Biochemist: The target is a WD40 repeat domain-containing protein from Frankiaceae: MAFTANGHTLATGSGDRTVRLWDVTDPTRPEQIGQPLTGHTSAVMSVAFTANGHTLATGSADQTARLWDVTDPTWPRPFRQPLTSHTSTVASVAFTANGHTLATGSADQTARLWDVT

The starting minibinder is: SNRRAFTLLLSKEILAENGLSESAVAKYKKIDVNDPELKLAAIKAATKFAVDFAEENGVTSEYEPDLKLKFDEDKGHYKDIIAEEQ

Co-folded model of the target and the binder:
Amino acid sequence: MAFTANGHTLATGSGDRTVRLWDVTDPTRPEQIGQPLTGHTSAVMSVAFTANGHTLATGSADQTARLWDVTDPTWPRPFRQPLTSHTSTVASVAFTANGHTLATGSADQTARLWDVT
Amino acid sequence: SNRRAFTLLLSKEILAENGLSESAVAKYKKIDVNDPELKLAAIKAATKFAVDFAEENGVTSEYEPDLKLKFDEDKGHYKDIIAEEQ
Repeated sequence: MAFTANGHTLATGSGDRTVRLWDVTDPTRPEQIGQPLTGHTSAVMSVAFTANGHTLATGSADQTARLWDVTDPTWPRPFRQPLTSHTSTVASVAFTANGHTLATGSADQTARLWDVT
Repeated sequence: SNRRAFTLLLSKEILAENGLSESAVAKYKKIDVNDPELKLAAIKAATKFAVDFAEENGVTSEYEPDLKLKFDEDKGHYKDIIAEEQ
């Protein structure tokens, strides 16, 4: 799971192949924002936000990473084509501080860097 | 610039920094690359290394270093392996 820098939005990846966004402004009453993000064909293993909270990366057992525009969390949408070079589970995703580069780590024993601008 | 490939050799200390509990670290006499918990911690460590590399070096889409994971079961250290792109 991952929080935005302001701590008000939470992203959760699921074995049900979806990503859910939550309003956690009140941490005792998390409320799902909008509909689940769909597109992955297997468990979502890792999620990460850019520092500005506008882009979400997701890594999956379907061997892909995906990018999502979440500037409006009530209307998340795919940002780009899936990142498909890995040959096994993408178990970890992380952005550089400026948000221009994504790192993906995989059970294929590689980590890869992606320009995401 | 030359494309570089890195082999990430992991130690118990690096794995602990990336999600393996201290009690789990103390339990292992030898890093087992087939253990799912150790594998996940290694993948996270490699991902963090890739981020740190990109921040220090300004990697772009036209220069994408391949970073490869490999356990050194006896030592668990980082080693750089320089590979030229053909």

Structural biologist: All the structures and outcomes here are computed predictions, untested by experiment.

Biochemist: What does p.Ala46Arg/p.Pro65Ile/p.Leu67Phe/p.Ala83Val do to the binder?

Structural biologist: Predicted affinity rises sharply, making this mutant the incumbent, the design that further swaps build on. In the binder's second strand, Pro65 and Leu67 originally rest against target Leu113 and Ala111, respectively. Now Ile65 makes a backbone-to-backbone hydrogen bond with target Ala111, and Phe67 makes one with target Gln109 while lying against Thr110 and Ala111. Proline lacks a backbone NH, so replacing it plausibly helps the strands pair, though no swap is isolated. Binder Arg46 only grazes the target, and Val83 makes no lasting contact.

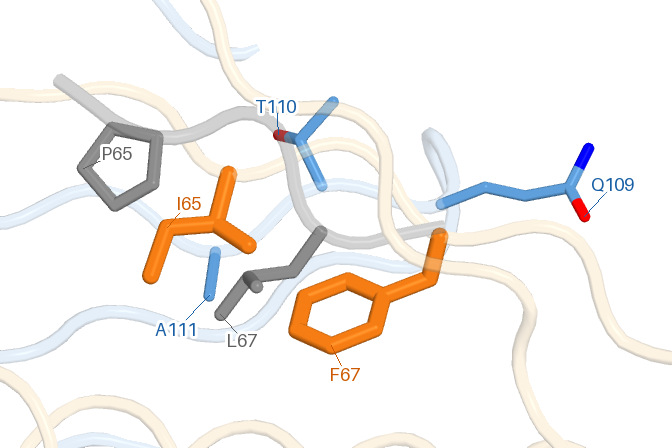
Close-up of p.Leu67Phe/p.Pro65Ile with the old binder laid onto the new pose, showing old side chains in gray, new ones in orange, and target Gln109, Thr110 and Ala111 in blue. In every panel, a dashed line is a polar contact in that particular model; a bond that most other predictions lack is treated as absent in the text.

Biochemist: What about p.Lys79Leu?

Structural biologist: It scores above the incumbent and replaces it. Neither residue at this site in the binder's third strand steadily touches the target, but binder Ala50 and Ile65 gain contact with target Leu113. The benefit may be indirect, through how the binder's fold settles.

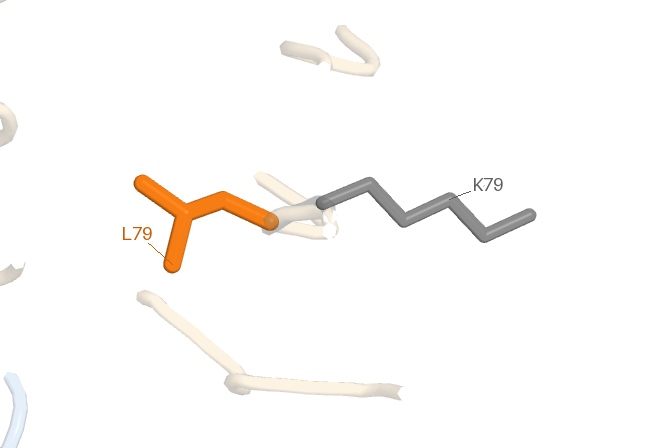
Close-up of p.Lys79Leu, with no target residue near enough to draw.

Biochemist: How does p.Ile43Phe/p.Glu62Pro/p.Ile65Glu/p.Gln86Ser fare?

Structural biologist: Predicted affinity falls steeply, and the mutant cannot be placed reliably on the target. In the incumbent, Ile43 of the third helix nestles among target Ala91, Gly105, Ser106 and Ala107. Binder Glu62 meets target Trp114, Ile65 meets target Ala111 and Leu113, and Gln86 brushes target Arg112. A bulky ring, a constrained backbone or a charge on a hydrophobic patch could each be responsible.

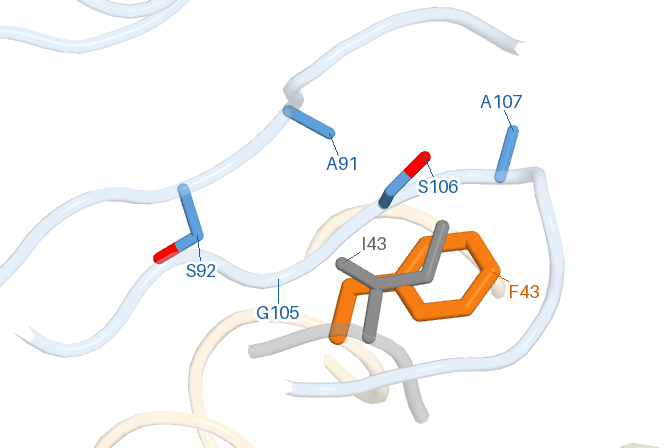
Close-up of p.Ile43Phe with target Ala91, Ser92, Gly105, Ser106 and Ala107.

Biochemist: And p.Glu55Val/p.Gln86Arg?

Structural biologist: That scores below the incumbent. Glu55, in the binder's third helix, leans on target Thr96 and hydrogen-bonds to the backbone of Ala97 in the same target loop. Valine keeps the Thr96 contact, but its side chain cannot make that bond. Meanwhile, Arg86 at the binder's end puts a positive charge near target Arg112. Either change could contribute.

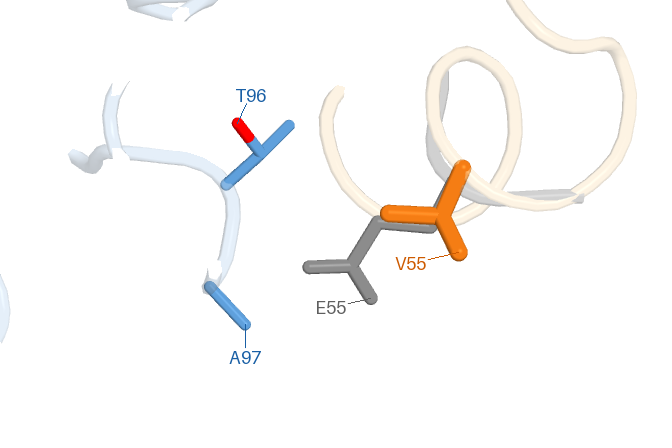
Close-up of p.Glu55Val with target Thr96 and Ala97.

Biochemist: What happens with p.Lys44Arg/p.Glu55Asp?

Structural biologist: Predicted affinity falls. Binder position 44 only skims target Ser92, as lysine or arginine. Binder Asp55 stays against target Thr96 but loses the hydrogen bond to Ala97. Aspartate has glutamate's charge on a shorter side chain, so it may reach that backbone less readily.

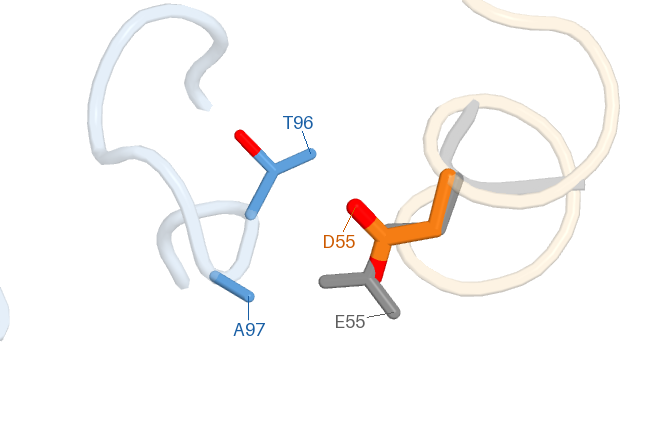
Close-up of p.Glu55Asp with target Thr96 and Ala97.

Biochemist: Where does p.Thr47His/p.Phe53Tyr land?

Structural biologist: Far below the incumbent. Both sites are in the binder's third helix. His47 preserves threonine's hydrogen bond to target Ser92, but not its close fit against Ser92 and Ala103, and binder Ile43 loses target Ala91, Gly105 and Ser106. Binder Tyr53 sits more firmly on target Leu113, while binder Ala54 and Val59 gain packing against target Thr101. The larger histidine may be levering part of the helix away.

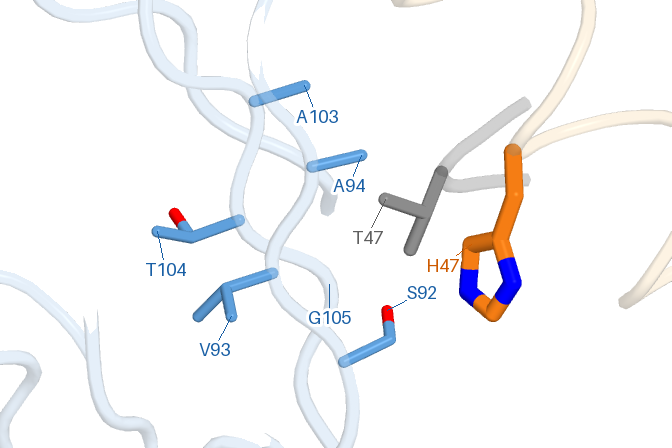
Close-up of p.Thr47His with target Ser92 to Ala94 and Ala103 to Gly105.

Biochemist: What comes of p.Arg3Glu/p.Val25Arg/p.Val51Leu/p.Ile65Phe?

Structural biologist: Predicted affinity is essentially unchanged, so the incumbent stays. Binder positions 3 and 25 have no stable target contact before or after. In the third helix, Leu51 covers target Ala94, Phe95 and Thr96 as valine does, and adds Ala103. Binder Phe65 retains the backbone bond to target Ala111 and the packing against Ala111 and Leu113. Both larger hydrophobic residues seem tolerated in this combination.

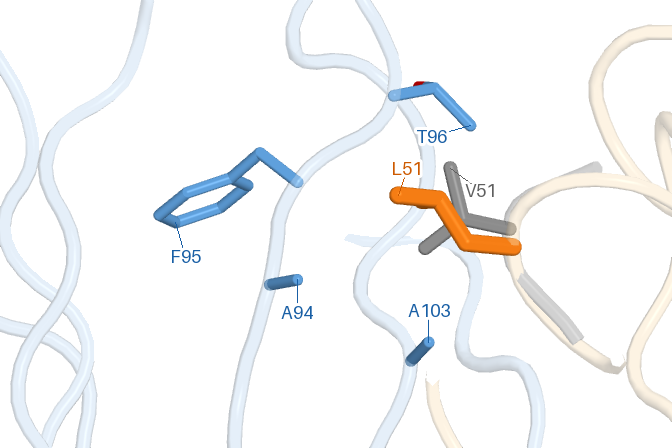
Close-up of p.Val51Leu with target Ala94, Phe95, Thr96 and Ala103.

Biochemist: How about p.Ala50Asp/p.Glu62Asp?

Structural biologist: This mutant scores far below the incumbent. Ala50 in the binder's third helix sits against target Leu113, whereas aspartate only grazes Ala103, Ala111 and Leu113, nonpolar surroundings that probably suit a charge poorly. In the binder's loop, Asp62 trades contact with target Trp114 for a backbone hydrogen bond with Leu113. Binder Phe67 also loses target Ala111. The two swaps' shares of the loss are unclear.

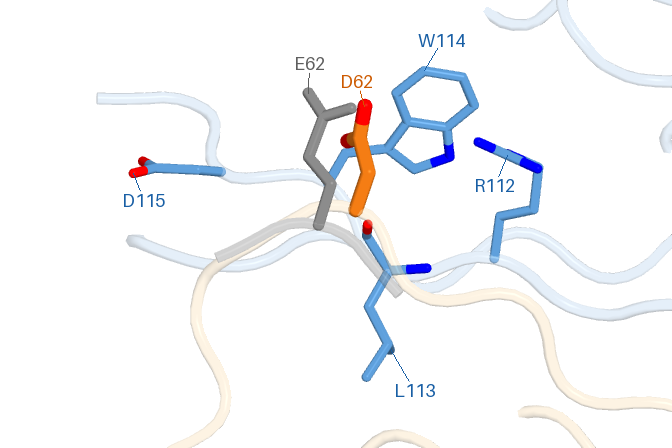
Close-up of p.Glu62Asp with target Arg112, Leu113, Trp114 and Asp115.

Biochemist: And p.Glu62Val alone?

Structural biologist: Predicted affinity falls. Binder Glu62 lies against target Trp114, while valine merely brushes Leu113, and binder Ile65 loses its own contact with that leucine. Glutamate's long, flexible side chain may meet the tryptophan in a way that short, branched valine cannot.

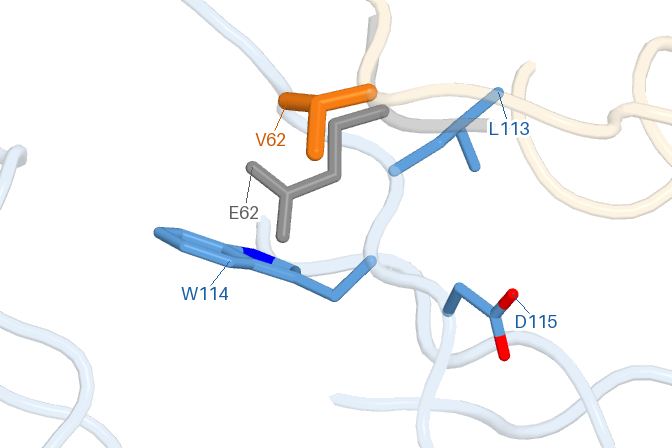
Close-up of p.Glu62Val with target Leu113, Trp114 and Asp115.

Biochemist: What does p.Val51Leu/p.Glu55Asp/p.Glu62Asp/p.Tyr63Phe give?

Structural biologist: A large fall in predicted affinity. Binder Asp55 loses the bond to target Ala97, and Ile65 slips off target Leu113. Yet binder Asp62 keeps target Trp114, and Phe63 keeps tyrosine's backbone bond and packing with target Leu113. Binder Leu51 even adds target Ala103, and Thr47 gains a hydrogen bond to the backbone of target Gly105. The shortened acids are suspects, but the contacts hardly explain so large a drop.

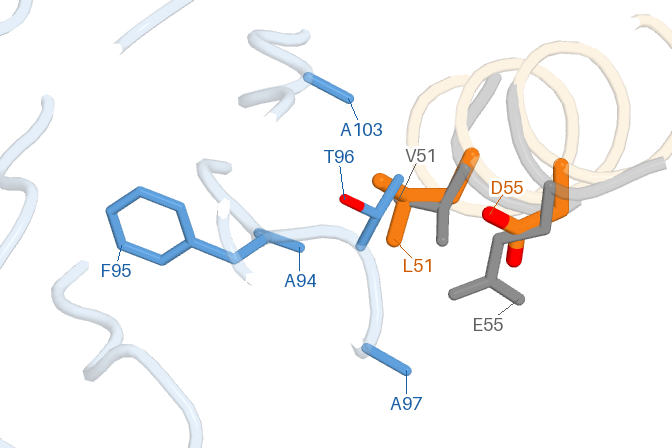
Close-up of p.Val51Leu/p.Glu55Asp with target Ala94 to Ala97 and Ala103.

Biochemist: How does p.Pro36Glu/p.Ile43Phe/p.Ala50Phe/p.Val51Leu compare?

Structural biologist: It scores far below the incumbent, with no trustworthy binding arrangement. All four sites are in the binder's third helix, where the incumbent's Pro36 has no steady target contact but Ile43, Ala50 and Val51 all meet the target. Enlarging those three together may overcrowd that face. Both mutants so far carrying Phe43 lack a reliable placement, which is suggestive without isolating it.

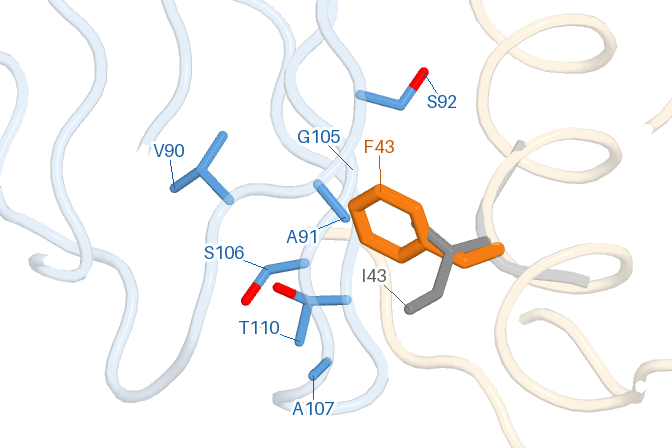
Close-up of p.Ile43Phe, the mutant laid onto the earlier design's pose, with target residues including Ala91, Gly105, Ser106 and Ala107.

Biochemist: What about p.Leu40Ile/p.Glu55Asp/p.Val59Leu/p.Ile65Leu?

Structural biologist: Predicted affinity falls a long way. The binder's loop loses a backbone hydrogen bond from position 59 to target Thr101, with Leu59 only skimming Thr101 and Leu113. Little else changes: binder position 40 still grazes target Ala91, Leu65 keeps isoleucine's contacts, and this time Asp55 does reach the backbone of target Ala97. The size of the loss is largely unexplained.

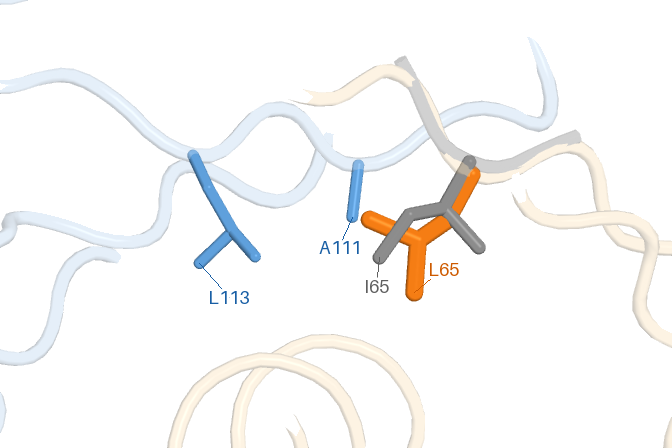
Close-up of p.Ile65Leu with target Ala111 and Leu113.

Biochemist: And p.Ile65Tyr by itself?

Structural biologist: The mutant scores below the incumbent. Tyrosine keeps the backbone bond with target Ala111 and still lies against Ala111 and Leu113, but binder Ala50 loses contact with that leucine. Since phenylalanine seems tolerated here, albeit alongside other swaps, the hydroxyl may be more troublesome than the ring.

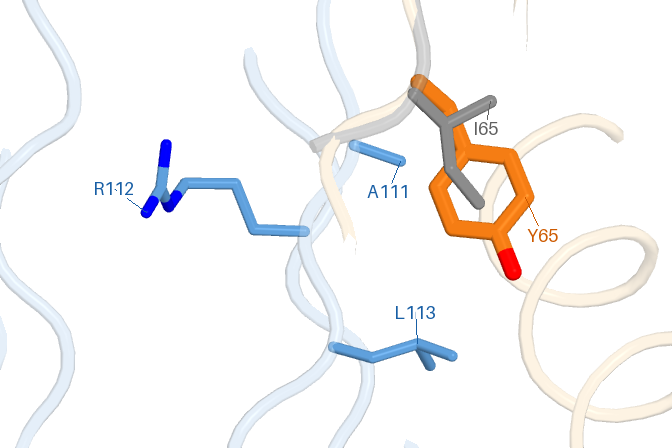
Close-up of p.Ile65Tyr with target Ala111, Arg112 and Leu113.

Biochemist: What is the result of p.Arg46Ala/p.Val83Ala?

Structural biologist: Predicted affinity rises, and this becomes the incumbent. Both swaps restore starting residues. Arg46, in the outgoing incumbent's third helix, hydrogen-bonds to target Gln109, whereas alanine just brushes Ala111. Binder position 83 still has no lasting contact, and Phe67 loses target Ala111. These losses do not explain the gain, but the result suggests that the first mutant's advantage comes from its swaps at 65 and 67.

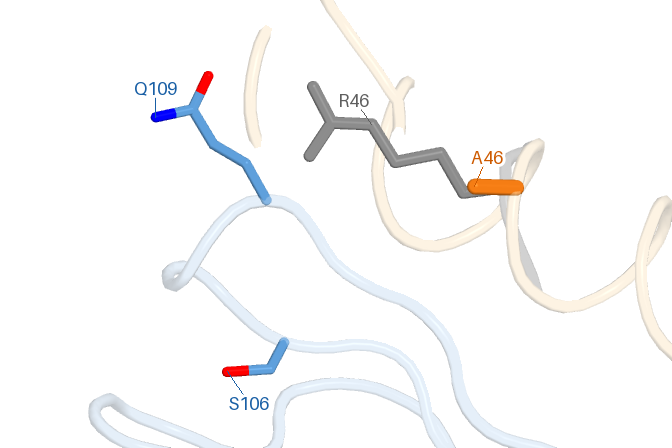
Close-up of p.Arg46Ala with target Ser106 and Gln109.

Biochemist: How does p.Ala50Phe do?

Structural biologist: It scores below the new incumbent. Where alanine meets only target Leu113, the ring spreads across Ala111, Arg112 and Leu113. However, binder Glu62 loses target Trp114, and binder Ile65 loses target Leu113. The added bulk seems to make its contacts at the expense of the neighboring loop and strand.

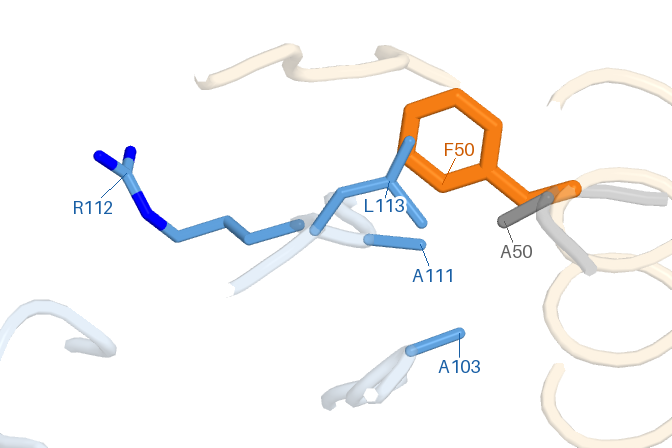
Close-up of p.Ala50Phe with target Ala103, Ala111, Arg112 and Leu113.

Biochemist: And p.Thr47Ser/p.Ala54Lys/p.Glu62Phe/p.Glu64Tyr?

Structural biologist: Predicted affinity falls sharply. Binder Ser47 keeps the hydrogen bond to target Ser92 and adds one to the Gly105 backbone, but loses threonine's packing against Ser92 and Ala103. Binder position 54 shifts from target Leu113 to Thr96 and Thr101. Binder Phe62 gives up target Trp114, and Ile65 loses target Leu113. Binder Tyr64 still touches target Arg112, but without glutamate's salt bridge to it or its contact with Thr110. Any of these losses could matter.

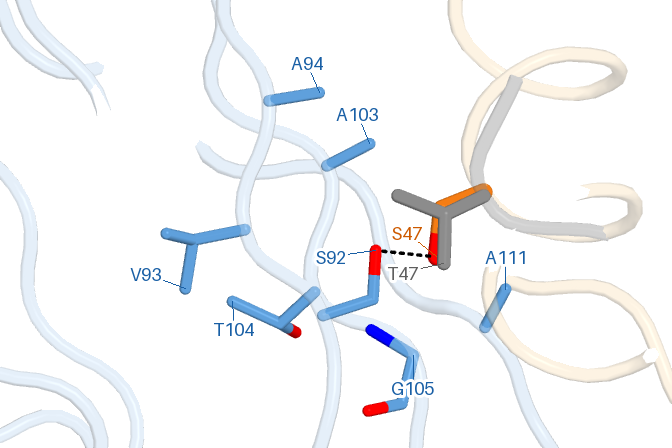
Close-up of p.Thr47Ser with target residues including Ser92, Ala103 and Gly105.

Biochemist: Which design comes out best overall?

Structural biologist: The one carrying p.Pro65Ile/p.Leu67Phe/p.Lys79Leu, whose predicted affinity is far above the start's: SNRRAFTLLLSKEILAENGLSESAVAKYKKIDVNDPELKLAAIKAATKFAVDFAEENGVTSEYEIDFKLKFDEDKGHYLDIIAEEQ

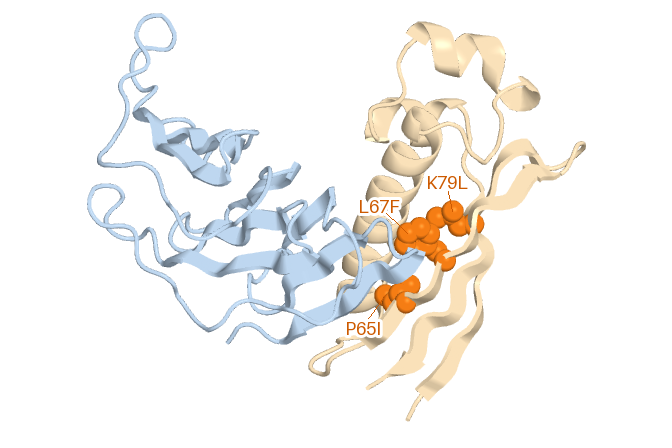
The whole final complex, with the target pale blue, the binder pale orange and the side chains that differ from the start as orange spheres.

Biochemist: So what does this target want from a binder?

Structural biologist: The predictions favor a strand that pairs with the target's, beside a closely fitted helix. In the strand, binder Tyr63, Ile65 and Phe67 make backbone bonds with target Leu113, Ala111 and Gln109, respectively, and supply aromatic or aliphatic packing. Glutamate is favored at binder 62, against target Trp114, and probably at 64, opposite target Arg112.

Along the helix, they favor isoleucine at 43, threonine at 47 for both hydrogen bonding and packing at target Ser92, and valine or perhaps leucine at 51. Small alanines at 50 and 54 join binder Phe53 around target Leu113, while glutamate at 55 reaches the backbone of target Ala97. Away from the interface, leucine is preferred to lysine at 79.

Single swaps argue against phenylalanine at binder 50, valine at 62 and tyrosine at 65. Combined swaps argue, less certainly, against proline in the pairing strand, extra bulk at 43 or 47, charges at 50, 54 or 65, and shorter acids at 55 or 62.